# A nanobody against FlgB

The target is the flagellar basal body rod protein FlgB from Legionella geestiana.

Target sequence: METTTSLNLLKSALDVSLMRHEAISLNIANRETAGFQPLEVRFVDQLREEGGLSAEFSVLDTPVALDAEIAKGLENATYYRSLLRGIQHEFSLLRLSLQGGTGL

Starting nanobody, numbered sequentially rather than by an antibody scheme: QVQLQESGGGLVQAGGSLRLSCAASGSNFSFLFLGWYRQAPGKLRELVAAIDGAGGTDYADSVKGRFTISRDNAKNTVYLQMNSLKAEDTAVYYCNAKNVLPSLLGDYWGQGTQVTVSS

Computed backbone of the complex, before any changes:
């Protein structure tokens, strides 16, 4: 339960970051496409559920500025890499705990 | 351990503005998923606005376009700018932080700050 809950929250953060990357990429690629409505990622109010974050795509009501969208993409990529480093650290702690806890 | 302290609440006339602040201490602020919740008497606590570690934001439909969440990682502070306030915005506003790293797992709440909107 606890391990599953912790992994779900981290997985949810990764999934939201990936969804945001996709939305930003589509917005940039379709910036000048007639009829295209830009996308954003909305957080679903799932805070009372299994402890995970949840998100969905939604239509963005405002025009997309290219440089602003690129900046959002860079910030999101930096955050995603930080999450991956956090995962590596968490696995290192688990490996150490398993090695040190063999008789405990 | 994260400690959260809200400030900036008070009495304001309808159509007015307030800026709530929430100072966080004792944690890696950039890994915090931050939110503002509110609870009126006799109602369930509801999410008002959220901001993740990448600066992505979301809002309840009832406040979208009027409220703005922001974060200042240098000051370890999250803000809620509330404009065009209505009587229905009257509530206790709570700051929330969730650490997304499993070894630091935590869901932290401030004490709350009262916002009262009069006509």
């Amino acid at each position: 339960m606890e391990t599953t809950t912790s992994l779900n929250l981290l997985k949810s953060a990764l999934d939201v970051s990936l969804m945001r990357h996709e939305a930003i990429s589509l917005n940039i690629a379709n910036r000048e496409t007639a009829g295209f409505q830009p996308l954003e990622v909305r957080f679903v109010d799932q805070l009372r559920e299994e402890g995970g974050l949840s998100a969905e795509f939604s239509v963005l009501d405002t025009p997309v500025a290219l440089d602003a969208e690129i900046a959002k993409g860079l910030e999101n990529a930096t955050y995603y890499r930080s999450l991956l480093r956090g995962i590596q650290h968490e696995f290192s702690l688990l490996r150490l705990s398993l090695q040190g806890g063999t008789g405990l | 351990q994260v400690q959260l302290q809200e400030s900036g609440g008070g009495l304001v006339q309808a159509g007015g503005s307030l800026r709530l602040s929430c100072a966080a201490s004792g944690s890696n602020f950039s890994f915090l998923f931050l939110g503002w919740y509110r609870q009126a008497p006799g109602k369930l606590r509801e999410l008002v606005a959220a901001i993740d570690g990448a600066g992505g934001t979301d809002y309840a439909d009832s406040v979208k376009g009027r409220f703005t969440i922001s974060r200042d990682n240098a000051k370890n502070t999250v803000y809620l700018q509330m404009n065009s306030l209505k009587a229905e915005d009257t509530a206790v506003y709570y700051c929330n932080a969730k650490n997304v790293l499993p070894s630091l797992l935590g869901d932290y709440w401030g004490q709350g700050t009262q916002v009262t909107v009069s006509s």

All structures and effects described here come from computation, not from experiment.

## CDR3 and CDR1 at the target's helices

We begin with V to Y at position 100, in CDR3, where the valine rests against the target's helical residues L9 and A13. With tyrosine in place, the binder is predicted to bind worse, and the starting sequence remains the working design. The variant has no reliable docked position. A compact aliphatic group suits a leucine and alanine surface, and the long phenolic ring probably lacks room.

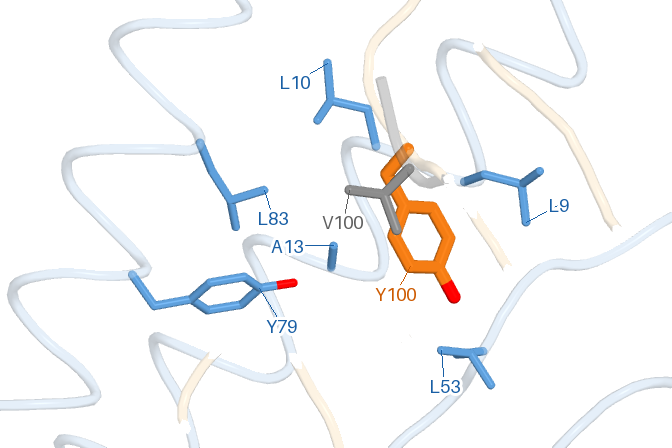
V to Y at position 100 near target L9, L10 and A13, with the old side chain gray, the new one orange and target residues blue. In every panel, a dashed line is a polar contact in that particular model; the description keeps to bonds found in a majority of the models.

Two CDR1 edits come together: N to S at position 28 and L to V at position 32. Neither original residue holds a steady contact with the target. The bottom line is improved predicted binding, and this becomes the working design.

The binder shifts on the target. Its S28 still has no lasting contact, but V32 now meets target A13 and L83, and binder K98 reaches target L53. Meanwhile binder F31 leaves target S82 and L83, and binder D58 stops packing against target F43. The shorter valine may let CDR1 settle closer to the helices, though neither edit is tested alone.

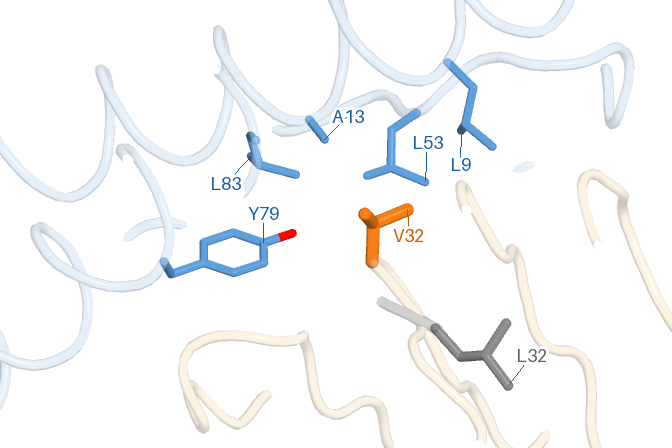
L to V at position 32 near target A13, L53 and L83, with the old binder superposed on the new pose.

## CDR2, the neighboring strand and the flanking loops

Next is A to T at position 54, where the CDR2 alanine lies against target N76 and Y79. Against the working design, this is predicted to leave a poorer binder, so alanine stays. Threonine touches the same residues, so the contacts do not explain the loss. A branched, partly polar group may simply fit less well than a methyl.

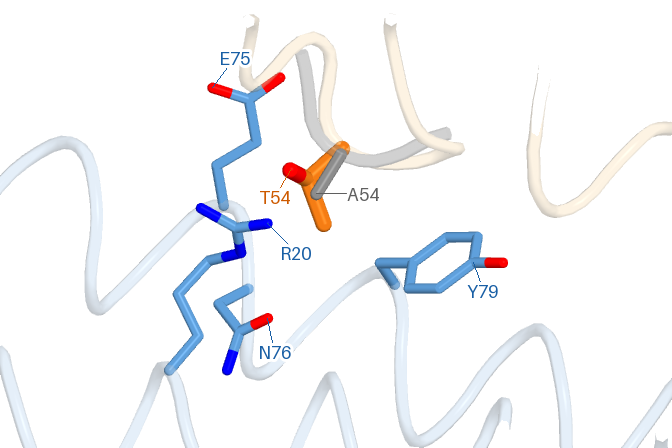
A to T at position 54, with target R20, E75, N76 and Y79.

Another variant pairs D to F at position 52 with A to V at position 54. The aspartate forms a salt bridge with target R20 and touches target F43, while the alanine sits by target N76 and Y79. The variant shows much poorer predicted binding and is set aside. No dependable pose emerges. Phenylalanine cannot balance the arginine's charge, and valine adds branching where threonine was unfavorable, so either could contribute.

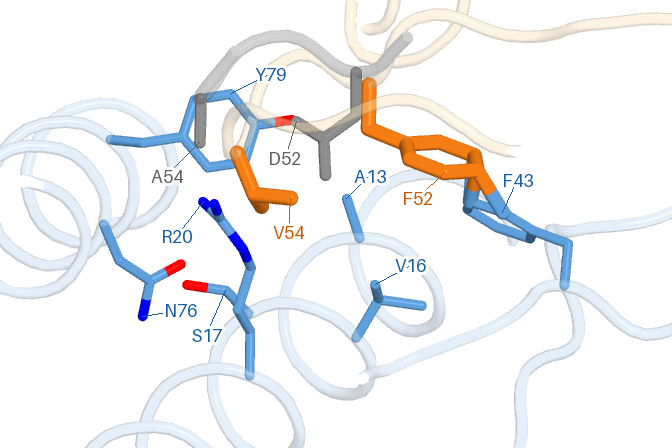
D to F at position 52 and A to V at position 54, with target R20, F43, N76 and Y79.

Farther along CDR2 comes D to P at position 58. This aspartate lies against R42 on the target's strand, forms a salt bridge with it and hydrogen-bonds to the backbone of target F43. Proline is expected to make the binder far less effective than the working design, and it is dropped. The complex is no longer well defined. Proline offers no side-chain hydrogen bond, and its ring may distort the binder's backbone beside the strand.

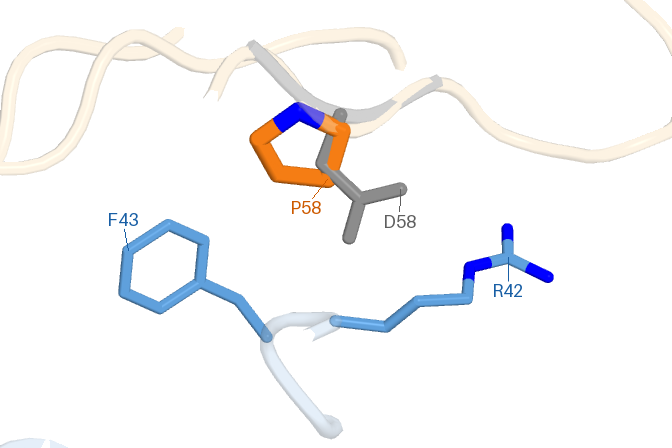
D to P at position 58 beside target R42 and F43, with the variant superposed on the earlier pose.

D to R at position 52 reverses the charge of the residue that pairs with target R20 and touches target F43. Relative to the working design, the modelled association weakens greatly, and aspartate is retained. There is no trustworthy pose to inspect, but a long cation facing R20 would likely turn attraction into repulsion.

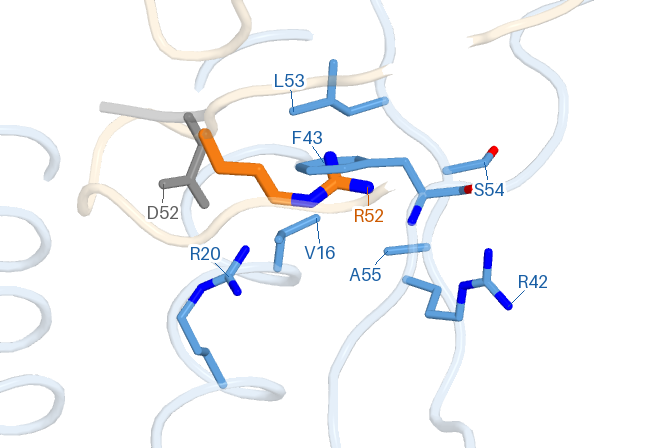
D to R at position 52 near target V16, R20 and F43, with the variant superposed on the earlier pose.

G to V at position 53 comes with N to S at position 99. The CDR2 glycine only grazes target Y79, and the CDR3 asparagine only grazes target L9. With both edits in place, the binder is predicted to bind much worse, and neither is kept. It finds no convincing placement, which such faint contacts hardly explain. Either residue might matter for loop shape, particularly glycine, which allows backbone angles that valine does not.

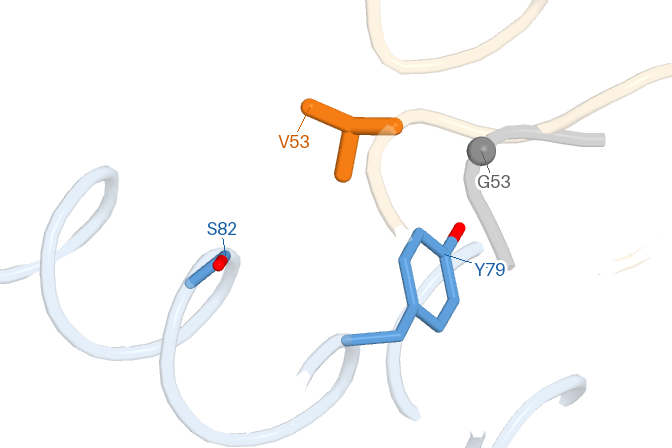
G to V at position 53, with target Y79 and S82.

F to S at position 33 is combined with D to L at position 58. The CDR1 phenylalanine packs against target F43 and L53, and the aspartate engages target R42 and the F43 backbone. The computed result is far poorer binding, so the working design stands. Docking becomes uncertain. Serine gives up a broad nonpolar surface and leucine gives up a hydrogen bond; both are plausible costs, and we cannot apportion them.

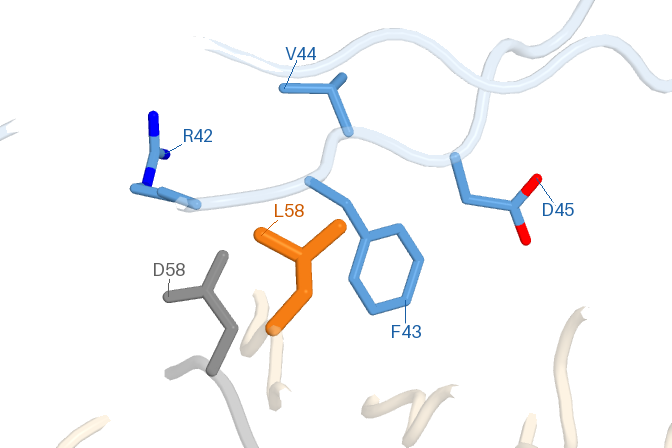
D to L at position 58, with target R42, F43, V44 and D45.

Now take A to L at position 54 with N to V at position 99. The alanine touches target N76 and Y79, and the asparagine just brushes target L9. The pair is predicted to leave a far poorer binder than the working design and is discarded. No clear binding arrangement results. Crowding at 54 would fit the threonine and valine variants, although a change at 99 could also disturb CDR3.

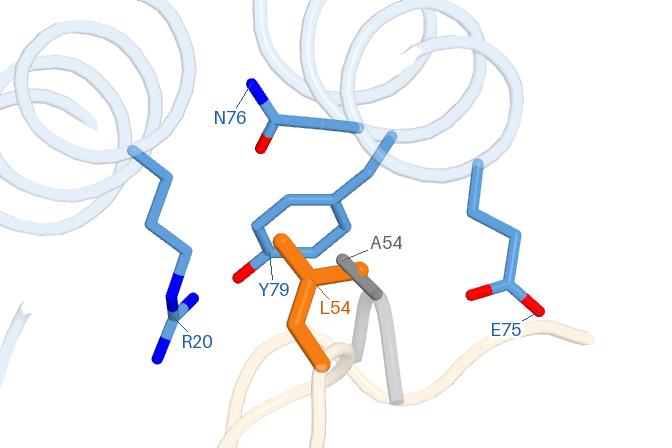
A to L at position 54, with target R20, E75, N76 and Y79.

D to W at position 58 again replaces the aspartate that holds target R42 and the F43 backbone. This variant shows poorer predicted binding and is not carried forward. Its pose is unreliable. Tryptophan can stack on arginine in principle, but here its bulk probably prevents the close approach that a short polar side chain makes to the strand.

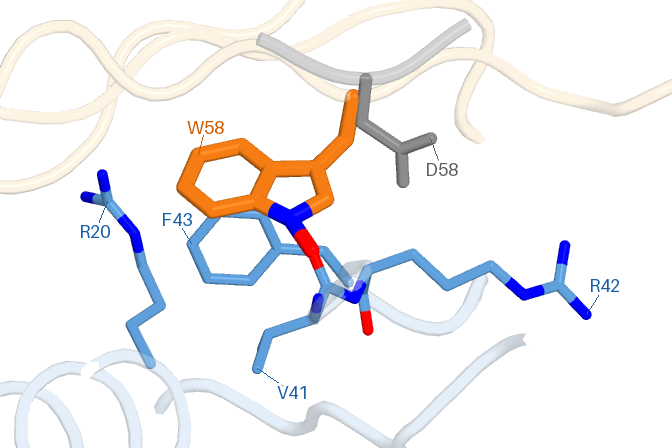
D to W at position 58, with target R20, V41, R42 and F43.

## The CDR3 tip and the contacts around target F43

P to L at position 102 changes a CDR3 residue that leans on target E90. The edit is expected to render the binder much weaker, so proline remains. The variant cannot be placed with confidence. Proline restricts the backbone and may hold the loop in a shape that the more flexible leucine cannot maintain.

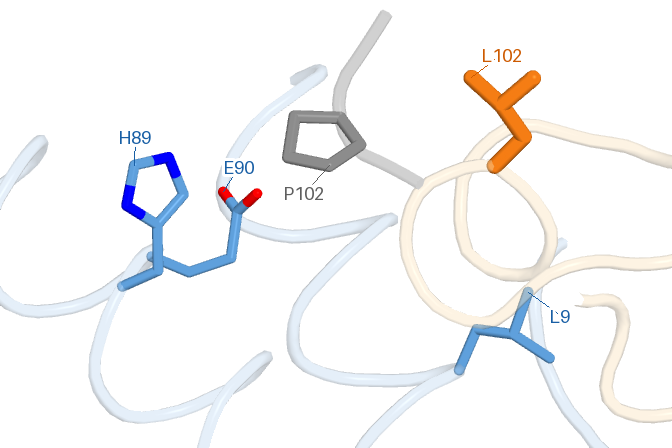
P to L at position 102 near target L9, H89 and E90, with the variant superposed on the earlier pose.

A to N at position 50 comes with L to K at position 105. The CDR2 alanine contacts target F43, and the CDR3 leucine contacts target S6. Relative to the working design, the predicted association is greatly weakened, and both edits are left behind. There is no settled pose. A polar amide may be poorly accommodated against the phenyl ring, but the new charge in CDR3 could also contribute.

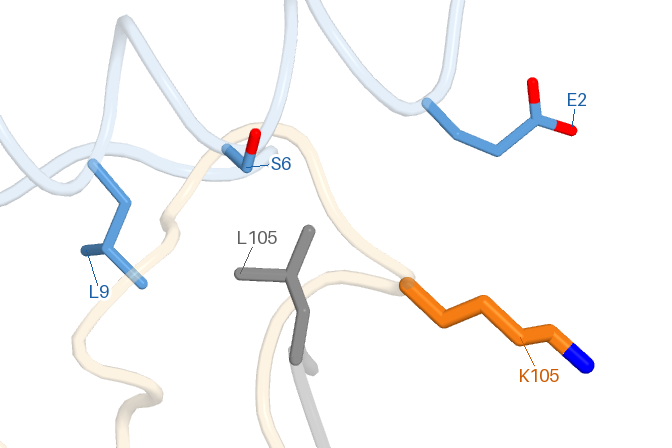
L to K at position 105 near target E2, S6 and L9, with the variant superposed on the earlier pose.

A to D at position 50 changes that same contact with target F43, this time alone. With aspartate there, the binder is predicted to bind far worse, and alanine stays. Again the model gives no credible complex. Pressing a carboxylate against a nonpolar ring would strip away its water with little in return, which suggests that this spot prefers a small nonpolar group.

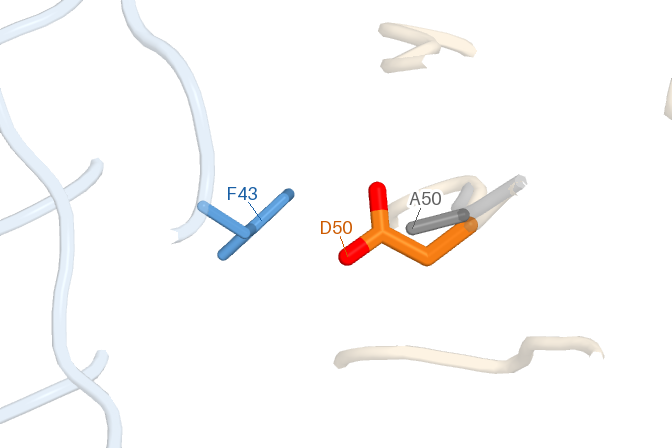
A to D at position 50 beside target F43, with the variant superposed on the earlier pose.

D to T at position 58 alters the residue that forms a salt bridge with target R42 and a hydrogen bond to the F43 backbone. The upshot is improved predicted binding, and this is the new working design.

Threonine loses the salt bridge but keeps the backbone hydrogen bond, and it packs against both R42 and F43. Binder V32 also gains contact with target L53. So the negative charge is dispensable here. What seems to count is a short side chain able to bond to the strand, which proline, leucine and tryptophan are not. Threonine's methyl probably adds useful packing.

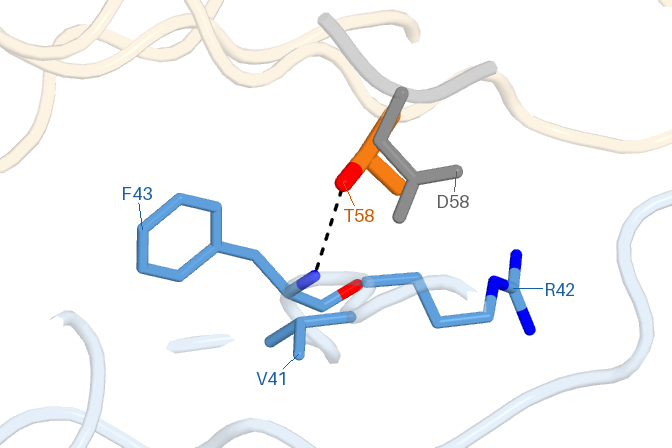
D to T at position 58, with target V41, R42 and F43.

From that design, A to K at position 50 is paired with T to Q at position 58. Both old residues touch target F43, and the threonine also bonds to its backbone and lies against target R42. The pair is predicted to leave a much poorer binder and is dropped. No firm pose is found. Lysine repeats the polarity of the other substitutions at 50, while glutamine may be too long to reproduce threonine's hydrogen bond.

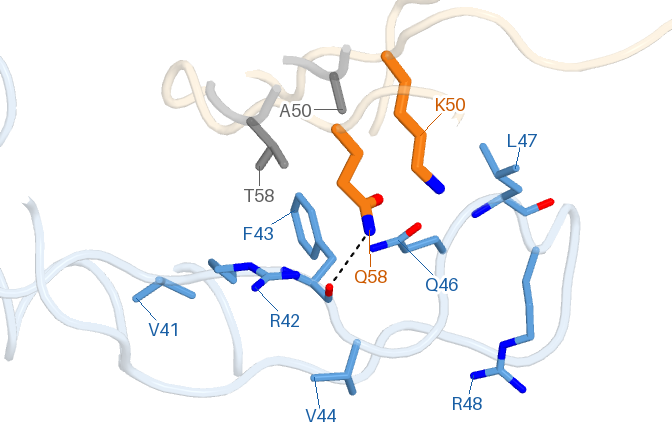
A to K at position 50 and T to Q at position 58, with target R42, F43, Q46 and L47.

## Around target R20 and S6

D to L at position 52 is joined by G to N at position 56. The aspartate pairs with target R20 and touches target F43, while the CDR2 glycine skims R20. This variant shows far poorer computed binding and is not adopted. Its placement is unresolved. Every replacement at 52 removes the acid facing R20, a likely common cause, though asparagine's role here is unknown.

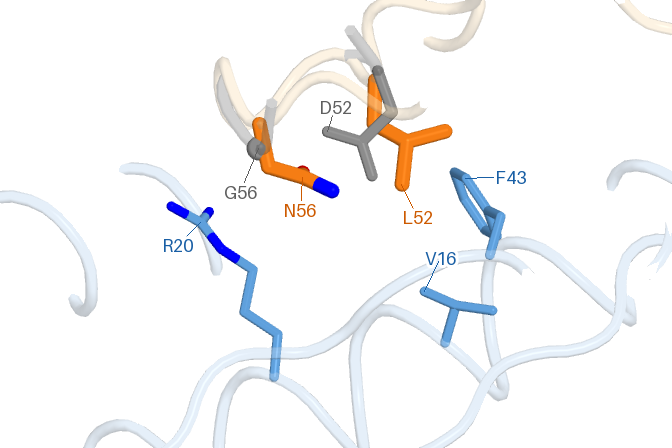
D to L at position 52 and G to N at position 56, with target V16, R20 and F43.

G to Y at position 56 changes only the glycine that skims target R20. It is expected to make the binder less effective than the working design, so glycine stays. Yet the tyrosine packs against target R20, E40 and V41 and hydrogen-bonds to the V41 backbone, while the binder's framework L47 gains contact with target F43. These added contacts do not account for the result. Perhaps replacing glycine strains the CDR2 turn by more than they repay.

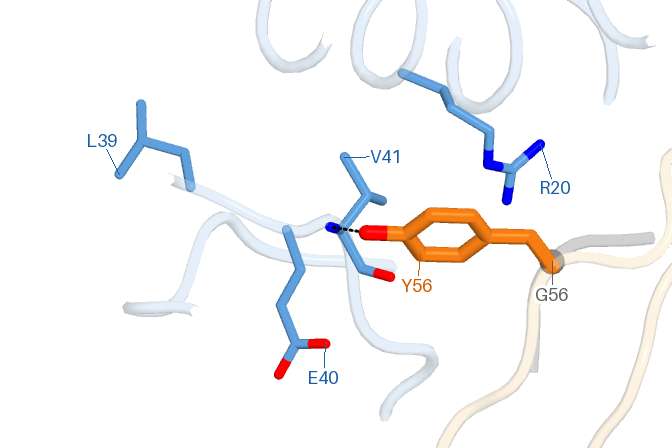
G to Y at position 56, with target R20, L39, E40 and V41.

In CDR3, L to G at position 104 comes with L to G at position 105. L104 has no persistent target contact, and L105 rests on target S6. Relative to the working design, the pair strengthens the modelled association, and both edits are kept. G104 still has no steady partner, and G105 lightly brushes target T5 and S6. New contacts therefore offer little explanation. Shedding bulk or freeing the backbone may help the loop settle, but neither glycine can be credited separately.

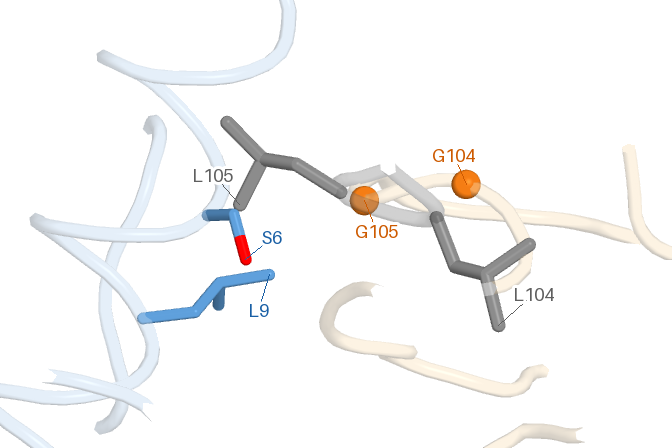
L to G at positions 104 and 105, with target S6 and L9.

## What FlgB wants from a binder

The best design overall carries N to S at 28, L to V at 32, D to T at 58, and L to G at 104 and 105. It is predicted to bind far better than the starting nanobody, with a confidently modelled interface.

Final sequence: QVQLQESGGGLVQAGGSLRLSCAASGSSFSFVFLGWYRQAPGKLRELVAAIDGAGGTTYADSVKGRFTISRDNAKNTVYLQMNSLKAEDTAVYYCNAKNVLPSGGGDYWGQGTQVTVSS

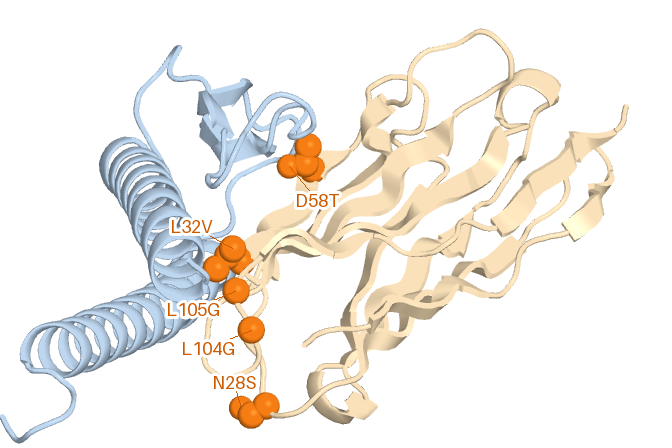
The whole final complex, with the target pale blue, the binder pale orange and side chains that differ from the start as orange spheres.

The predictions favor nonpolar contact with the target's helices and loops. Binder V32 meets target A13 and L53, V100 meets target L9 and L10, and F33 covers target F43, Q46 and L53. Binder K98 lies along target L9, Q46 and L53. The framework takes part too: its Y37, R45 and W109 gather around target L47, with Y37 bonding to the target's Q46 backbone.

The favored polar anchors are an aspartate at binder position 52 opposite target R20, and a short hydrogen-bonding residue at 58, with threonine the best of those tried, against target R42 and F43. In the final model, the backbone of binder Y59 also bonds to target R42, and binder K64 forms a salt bridge with target D61.

Elsewhere on the binder, the predictions favor alanine at 50 and 54, glycine at 56, proline at 102, and the glycine pair at 104 and 105. They argue against charge at 50, loss of the acid at 52, proline at 58, and added bulk at 54, 56, 58 or 100, even when, as at 56, a larger side chain touches more of the target.